# Shaping a minibinder against a catfish immunoglobulin V-set domain

The target, an immunoglobulin V-set domain-containing protein from Siluroidei: MKTLYLFTLTLSGVLTQVSDFLVKYPYNPICAVRGFSVSIPCSYYYPTSNPRIQVTQKLWCSMNSNTERCTDPPYVYNSSSITTSDFEYAGDNKSNCTLLIHNVQFSYSGEYRFRFITDKAGGRWTGVPGAILQVAGKF

The starting binder, 65 residues long: SEQLAKDMADMATLRAMIKEIRQILASTPPDTPETKILHMKLEQRLFDAEQWLAEVQERVRRANQ

Modelled complex:
Amino acid sequence: MKTLYLFTLTLSGVLTQVSDFLVKYPYNPICAVRGFSVSIPCSYYYPTSNPRIQVTQKLWCSMNSNTERCTDPPYVYNSSSITTSDFEYAGDNKSNCTLLIHNVQFSYSGEYRFRFITDKAGGRWTGVPGAILQVAGKF
Amino acid sequence: SEQLAKDMADMATLRAMIKEIRQILASTPPDTPETKILHMKLEQRLFDAEQWLAEVQERVRRANQ
């Protein structure tokens, strides 16, 4: 009885945790003017009440160039491989995933997705649908 | 070994997640804006879970050789 009851509770716990990982883009679509900077506001969530889950990697993809599900390169931002580019991570390792894009170009228009990876099984998540960036010219 | 025991536990967790996600997808037609978004999210999770399971299974298979 105890073993079956504990197994059932464990399975139910796994089932309910499917909804505990998520990414939100509070402003979508985002409009930007060519040559200026713009941010893509972003928040991410994962179970924190039992603080054993750690975020180990954070990624941003342009879906113009990423033909996969943001699970493989190329990335516009990778926390494990810092490069100099127009794309800057303005978030943190906790809950803010905001991407800052400098000197926006018309070719930057498109869908962007945030992905984070944790140290727990099932704890990899990409925010879908992504944030849409629309770049326009100056008047 | 500790790695093998962790890998076996991770496989069990991933299999349970995959089963649940497939059951929800099969029982919830994507016929409203809300259920279409739910399907998109669950299909991403399913892809990630299946990819991770394959990685762990291969590691365990090699460890048993």

The site on the target combines a helical stretch around Val14 and Val18, loop residues Arg69, Thr71 and Asp72, and a run of strand and loop from Arg113 to Pro129. The binder meets it with two helices, mostly the second. All structures and binding effects here are predictions from modeling, not measurements.

Each step alters the reference, the best design so far, which is initially the starting binder. Swapped residues always belong to the binder, and the residues they touch to the target.

## Around the target's Arg69 and Val128

We begin with lysine in place of Glu43 and asparagine in place of Phe47. The glutamate grazes Arg69, and the phenylalanine rests against Arg69 and Thr71. Where these swaps are made, predicted affinity slips, and no reliable pose emerges. Lysine may repel the arginine, or asparagine may cover too little surface. The reference stays.

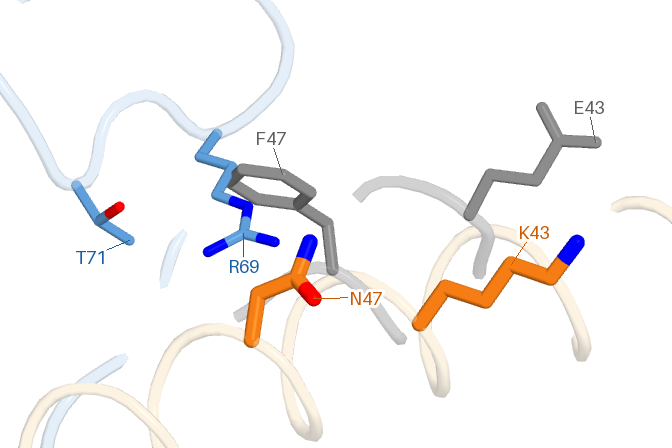
Asn47 and Lys43 near the target's Arg69 and Thr71, with old side chains gray, new ones orange and target residues blue. These views use one predicted model apiece and draw its polar contacts as dashes; the text counts only contacts that most of the models share.

Next comes leucine in place of both Gln44, which touches Thr126, and Phe47. My read: probably no real difference in affinity, so the reference stands. Leu44 meets Arg69 and Val128, Leu47 keeps only Thr71, and the binder's Asp48 reaches Arg124. Gains and losses may cancel.

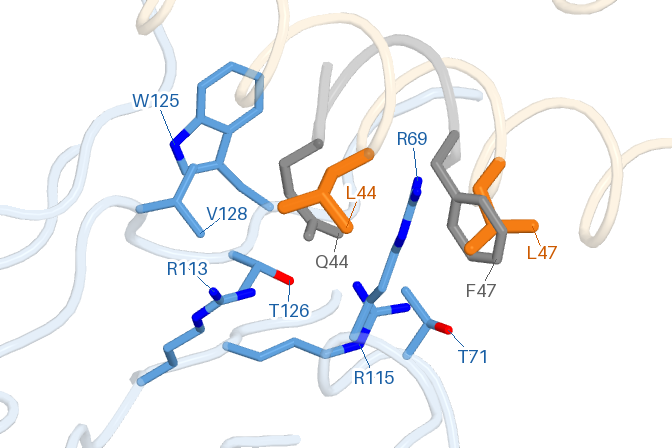
Leu44 and Leu47 with the target's Arg69, Thr71, Thr126 and Val128.

The following step puts tryptophan in place of Met40, which lies against Val128 and Pro129. This variant is predicted to be a weaker binder than the reference and is dropped. Its placement is uncertain, perhaps because the rigid rings fit poorly where flexible methionine sat.

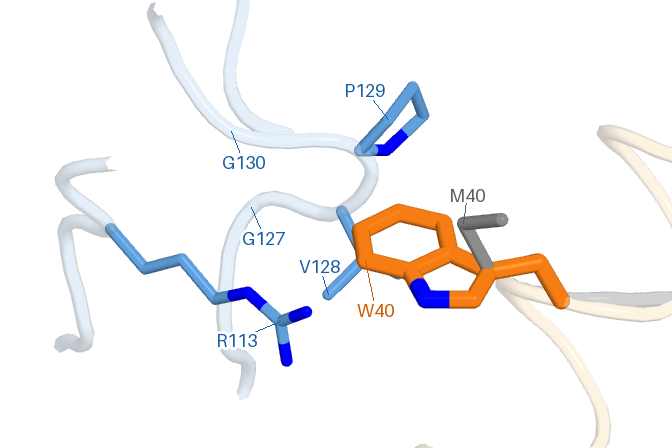
Trp40, laid onto the earlier pose, near the target's Arg113, Val128 and Pro129.

Now phenylalanine goes in place of Met17, which touches Gly122, and aspartate in place of Phe47. With these installed, the model expects an inferior binder, so neither is kept. No convincing pose appears. Crowding at position 17 or lost packing at 47 could be responsible.

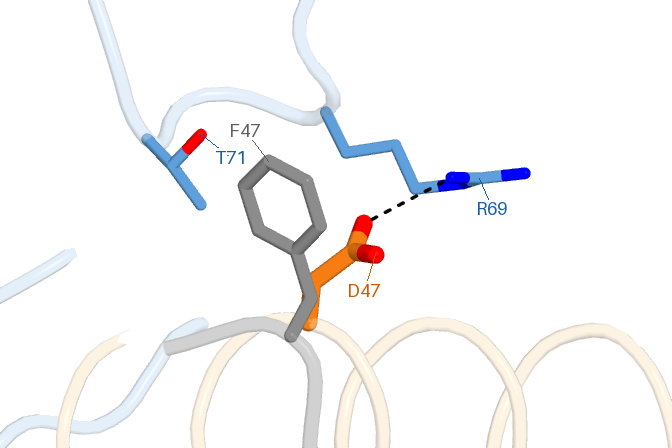
Asp47 with the target's Arg69 and Thr71.

Then comes isoleucine in place of Gln44, the neighbor of Thr126. The predicted binding call is an improvement, making this the new reference. Ile44 nestles against Arg69 and Val128. The pose shifts, bringing the binder's Glu20 and Ile24 onto Val14, and its Ile37 onto Pro129. The added nonpolar packing probably helps. Leucine reached the same partners without a gain, so either side-chain shape matters or the accompanying Leu47 masked a benefit.

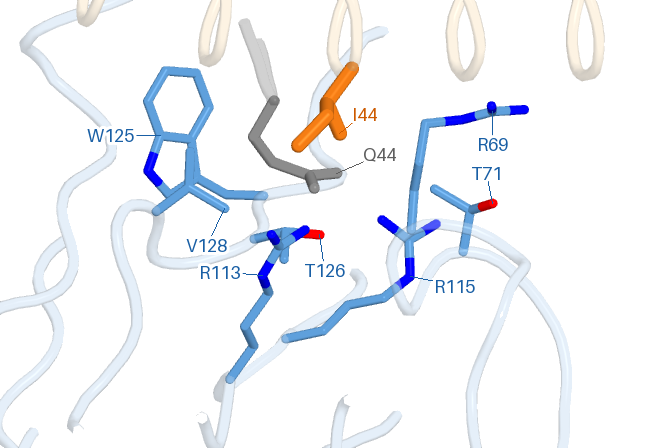
Ile44 among the target's Arg69, Thr126 and Val128.

## The target's strands and the Gly122 turn

This step puts glutamate in place of both Met40, beside Val128 and Pro129, and Trp52, which covers Lys120, Ala121, Gly122 and Arg124. Binding-wise, the variant is predicted to be greatly improved, and it becomes the reference.

Glu40 forms a salt bridge with Arg113 while still touching Val128. Glu52 forms a salt bridge with Arg124, hydrogen-bonds to the Gly122 backbone and packs against Ala121. The binder's Ile44 leaves Val128, and its Phe47 leaves Arg69. Matching acids to arginines likely explains the gain, though this step cannot divide the credit.

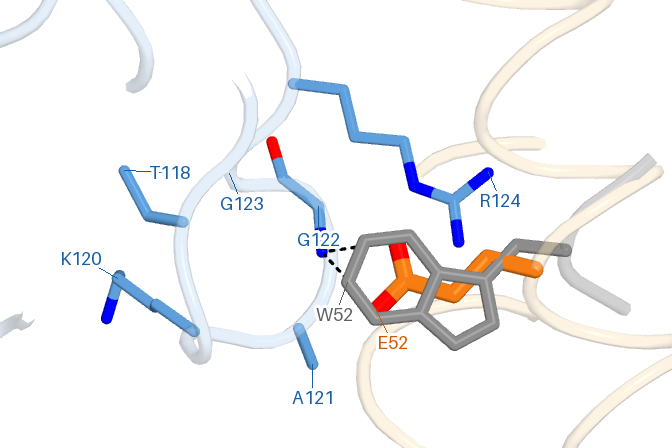
Glu52 with the target's Lys120, Ala121, Gly122 and Arg124.

Next, aspartate goes in place of Glu40, the partner of Arg113, and tryptophan in place of Glu52, the partner of Arg124 and Gly122. Where both are made, computed affinity falls sharply, and the reference holds. Asp40 keeps the salt bridge but misses Val128, while Trp52 merely rests on Ala121 and Gly122. The pose moves: the binder's Ile44 gains Thr71 and Thr126, but its Asp10, Leu14 and Met17 leave the turn. The lost polar bonds at 52 are a plausible cause, though the shorter acid may contribute.

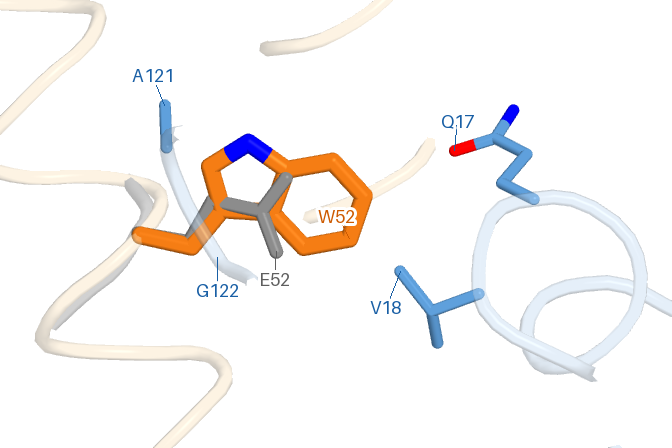
Trp52 near the target's Ala121 and Gly122, with the old binder laid onto the new pose.

We then try serine in place of Arg45, which leans on Val18 and Trp125, and glutamine in place of Phe47, which now touches only Thr71. My read is that affinity probably stays about level, and neither swap is kept. Ser45 hardly reaches Trp125, while Gln47 hydrogen-bonds to Thr71. That bond may offset the lost packing, or neither position may contribute much.

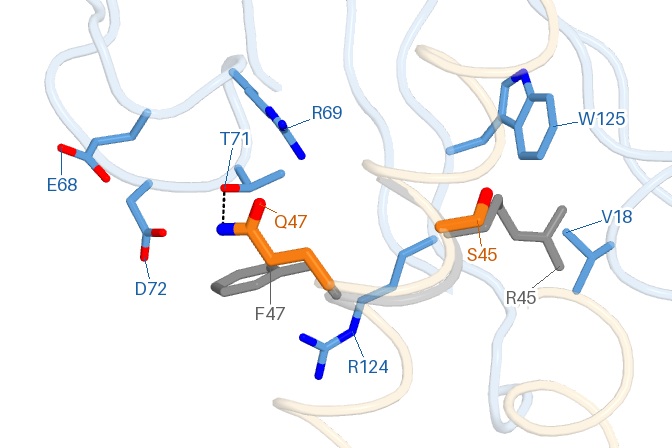
Ser45 and Gln47 with the target's Val18, Thr71 and Trp125.

Now arginine goes in place of Glu52, with its bonds to Arg124 and Gly122. The variant is predicted to be a much weaker binder than the reference and is discarded. The model cannot settle on a pose. A positive charge near the target's Arg124 and Lys120 probably turns attraction into repulsion.

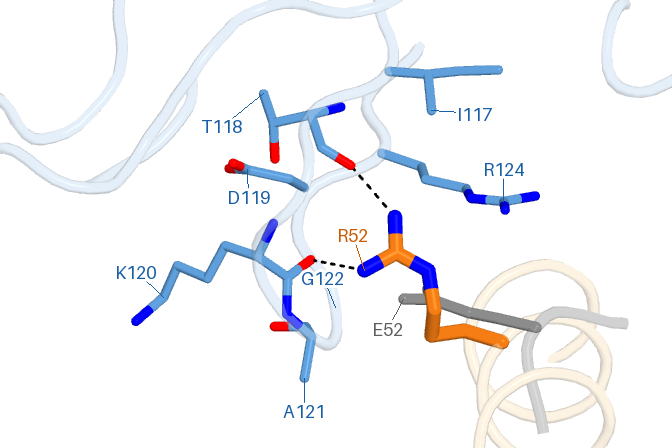
Arg52 near the target's Lys120, Gly122 and Arg124.

The next step puts leucine in place of Met17, against Gly122, and glutamine in place of Lys41, against Val128. With these installed, the binder is expected to prove superior, and both carry forward. Leu17 only brushes Gly122, but Gln41 lies on Trp125 and hydrogen-bonds to the Thr126 backbone. In the shifted pose, the binder's Leu38 reaches Val14 and its Arg45 bonds to the Val18 backbone. The new bonds and reduced positive charge may both help, but neither swap is tested alone.

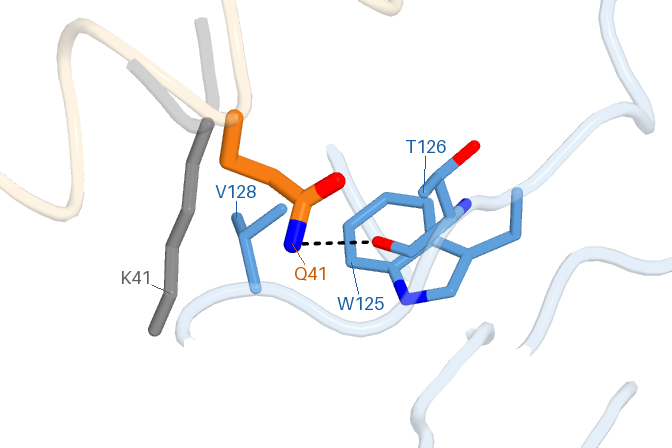
Gln41 with the target's Trp125, Thr126 and Val128.

## Across the target's loops and helical patch

Here glutamate goes in place of Ala12, which has no lasting target contact, and histidine in place of Phe47, beside Thr71. The predicted call is essentially unchanged binding, so the reference remains. Glu12 finds no partner. His47 keeps Thr71 and hydrogen-bonds to Asp72, but the contacts just gained by the binder's Leu38 and Arg45 disappear, possibly an even trade.

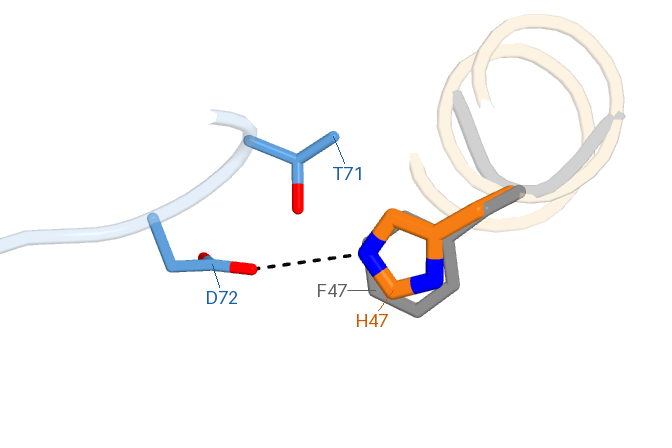
His47 with the target's Thr71 and Asp72.

Tryptophan in place of Glu52, the partner of Arg124 and Gly122, now comes on its own. Binding-wise, the model finds it severely impaired, and glutamate stays. Trp52 spreads over Lys120, Ala121, Gly122 and Arg124 without the salt bridge or backbone bond, and the binder's Leu38 loses Val14. This isolates position 52, where polar pairing appears to be worth far more than broad coverage.

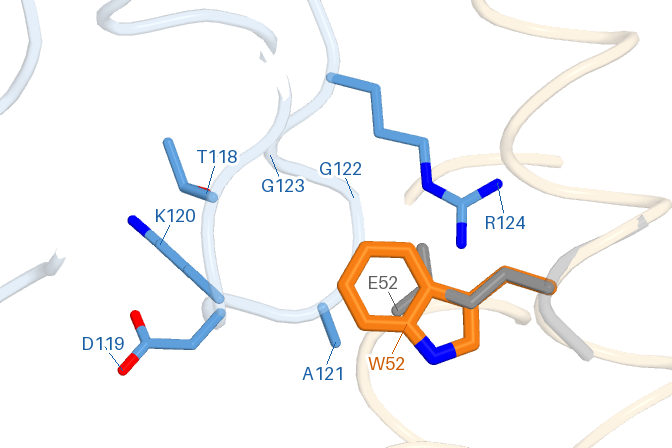
Trp52 with the target's Lys120, Ala121, Gly122 and Arg124.

Another step pairs tryptophan in place of Glu52 with leucine in place of Gln41, which touches Trp125 and Thr126. Where both are made, predicted affinity drops steeply, and the pair is set aside. Leu41 retains Trp125 but cannot make the side-chain hydrogen bond to Thr126. Trp52 covers Asp119 through Arg124, again without polar bonds. Tryptophan alone is already costly, so leucine's effect is unclear.

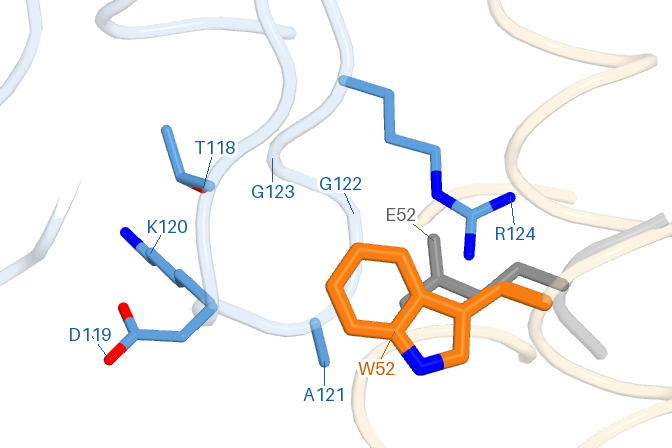
Trp52 along the target's Asp119 to Arg124.

Next is isoleucine in place of Thr13, which touches Ala121, with lysine in place of Glu50, which has no regular partner. My read: probably little change in affinity, leaving the reference as it is. Ile13 keeps Ala121 and Lys50 stays unengaged. The binder's Ile24 loses Val14, Glu43 its salt bridge to Arg69, and Arg45 its bond to Val18. The contacts don't explain why this costs so little.

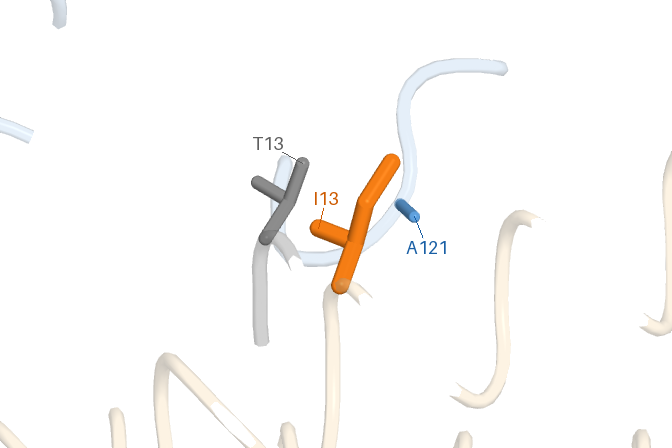
Ile13 beside the target's Ala121.

Then glutamine goes in place of Ile24, which sits on Val14 and Val18. The variant is predicted to bind much like the reference and is not adopted. Gln24 makes no persistent contact, and the binder's Leu38 and Arg45 lose their links to Val14 and Val18, respectively. This patch seems to be a minor contributor.

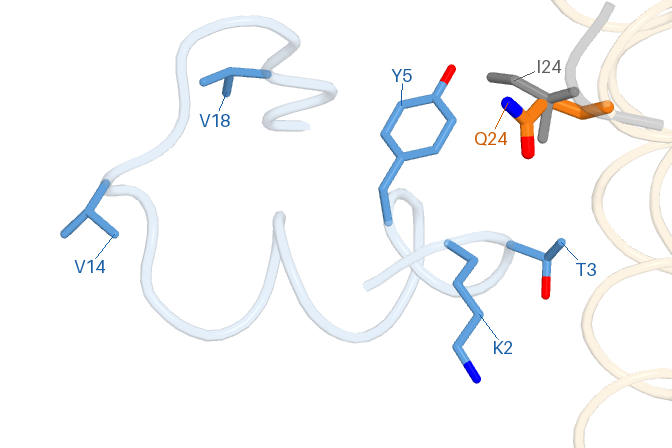
Gln24 near the target's Val14 and Val18.

Histidine in place of Phe47, the neighbor of Thr71, is now tried alone. With it installed, the model expects an equivalent binder, so phenylalanine stays. His47 again touches Thr71 and bonds to Asp72. The binder's Glu43 gains packing against Arg69, while Leu38 loses Val14 and Arg45 its bond to Val18. The extra hydrogen bond apparently buys nothing overall.

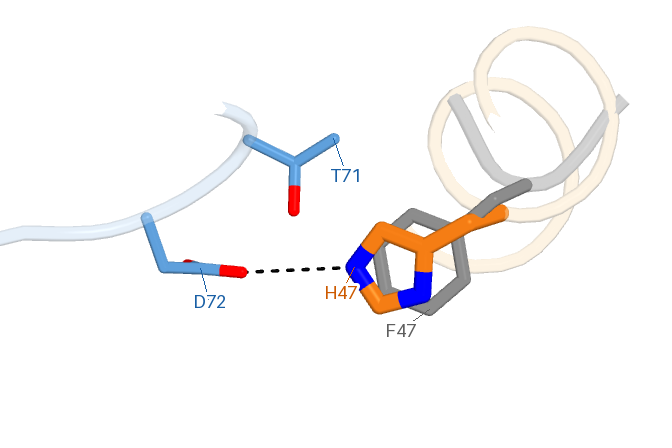
His47 beside the target's Thr71 and Asp72.

## The interface as a whole

The best design carries Leu17, Glu40, Gln41, Ile44 and Glu52. Its interface is confidently modeled, and it is predicted to bind far better than the starting binder.

Its sequence: SEQLAKDMADMATLRALIKEIRQILASTPPDTPETKILHEQLEIRLFDAEQELAEVQERVRRANQ

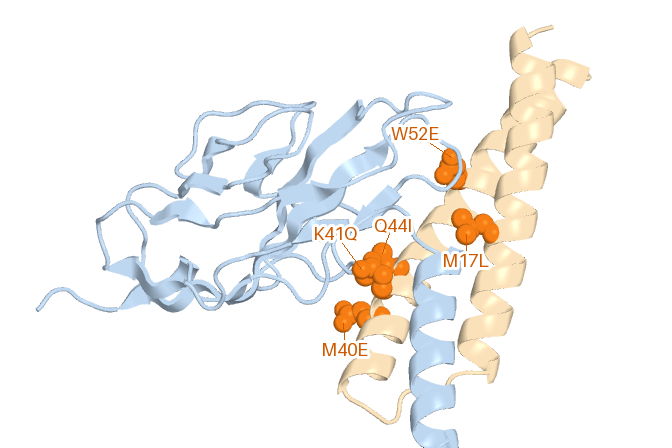
The final complex, with the target pale blue, the binder pale orange and side chains that differ from the start as orange spheres.

The predictions favor an acidic second helix facing the target's arginines. The clearest preference is glutamate at binder position 52, bonding to Arg124 and the Gly122 backbone. The binder's Glu40, Glu43, Asp48 and Glu55 pair with Arg113, Arg69, Arg115 and Arg124, respectively, though their individual worth is untested.

Among those charges, the models favor nonpolar isoleucine at 44 and, introduced together with Leu17, glutamine at 41 to reach the Thr126 backbone. Position 47 accepts phenylalanine or histidine, and position 24 tolerates glutamine.

They disfavor arginine or tryptophan at 52 and tryptophan at 40. Lys43 with Asn47, and Phe17 with Asp47, are also predicted to hurt, although the blame within each pair is unresolved.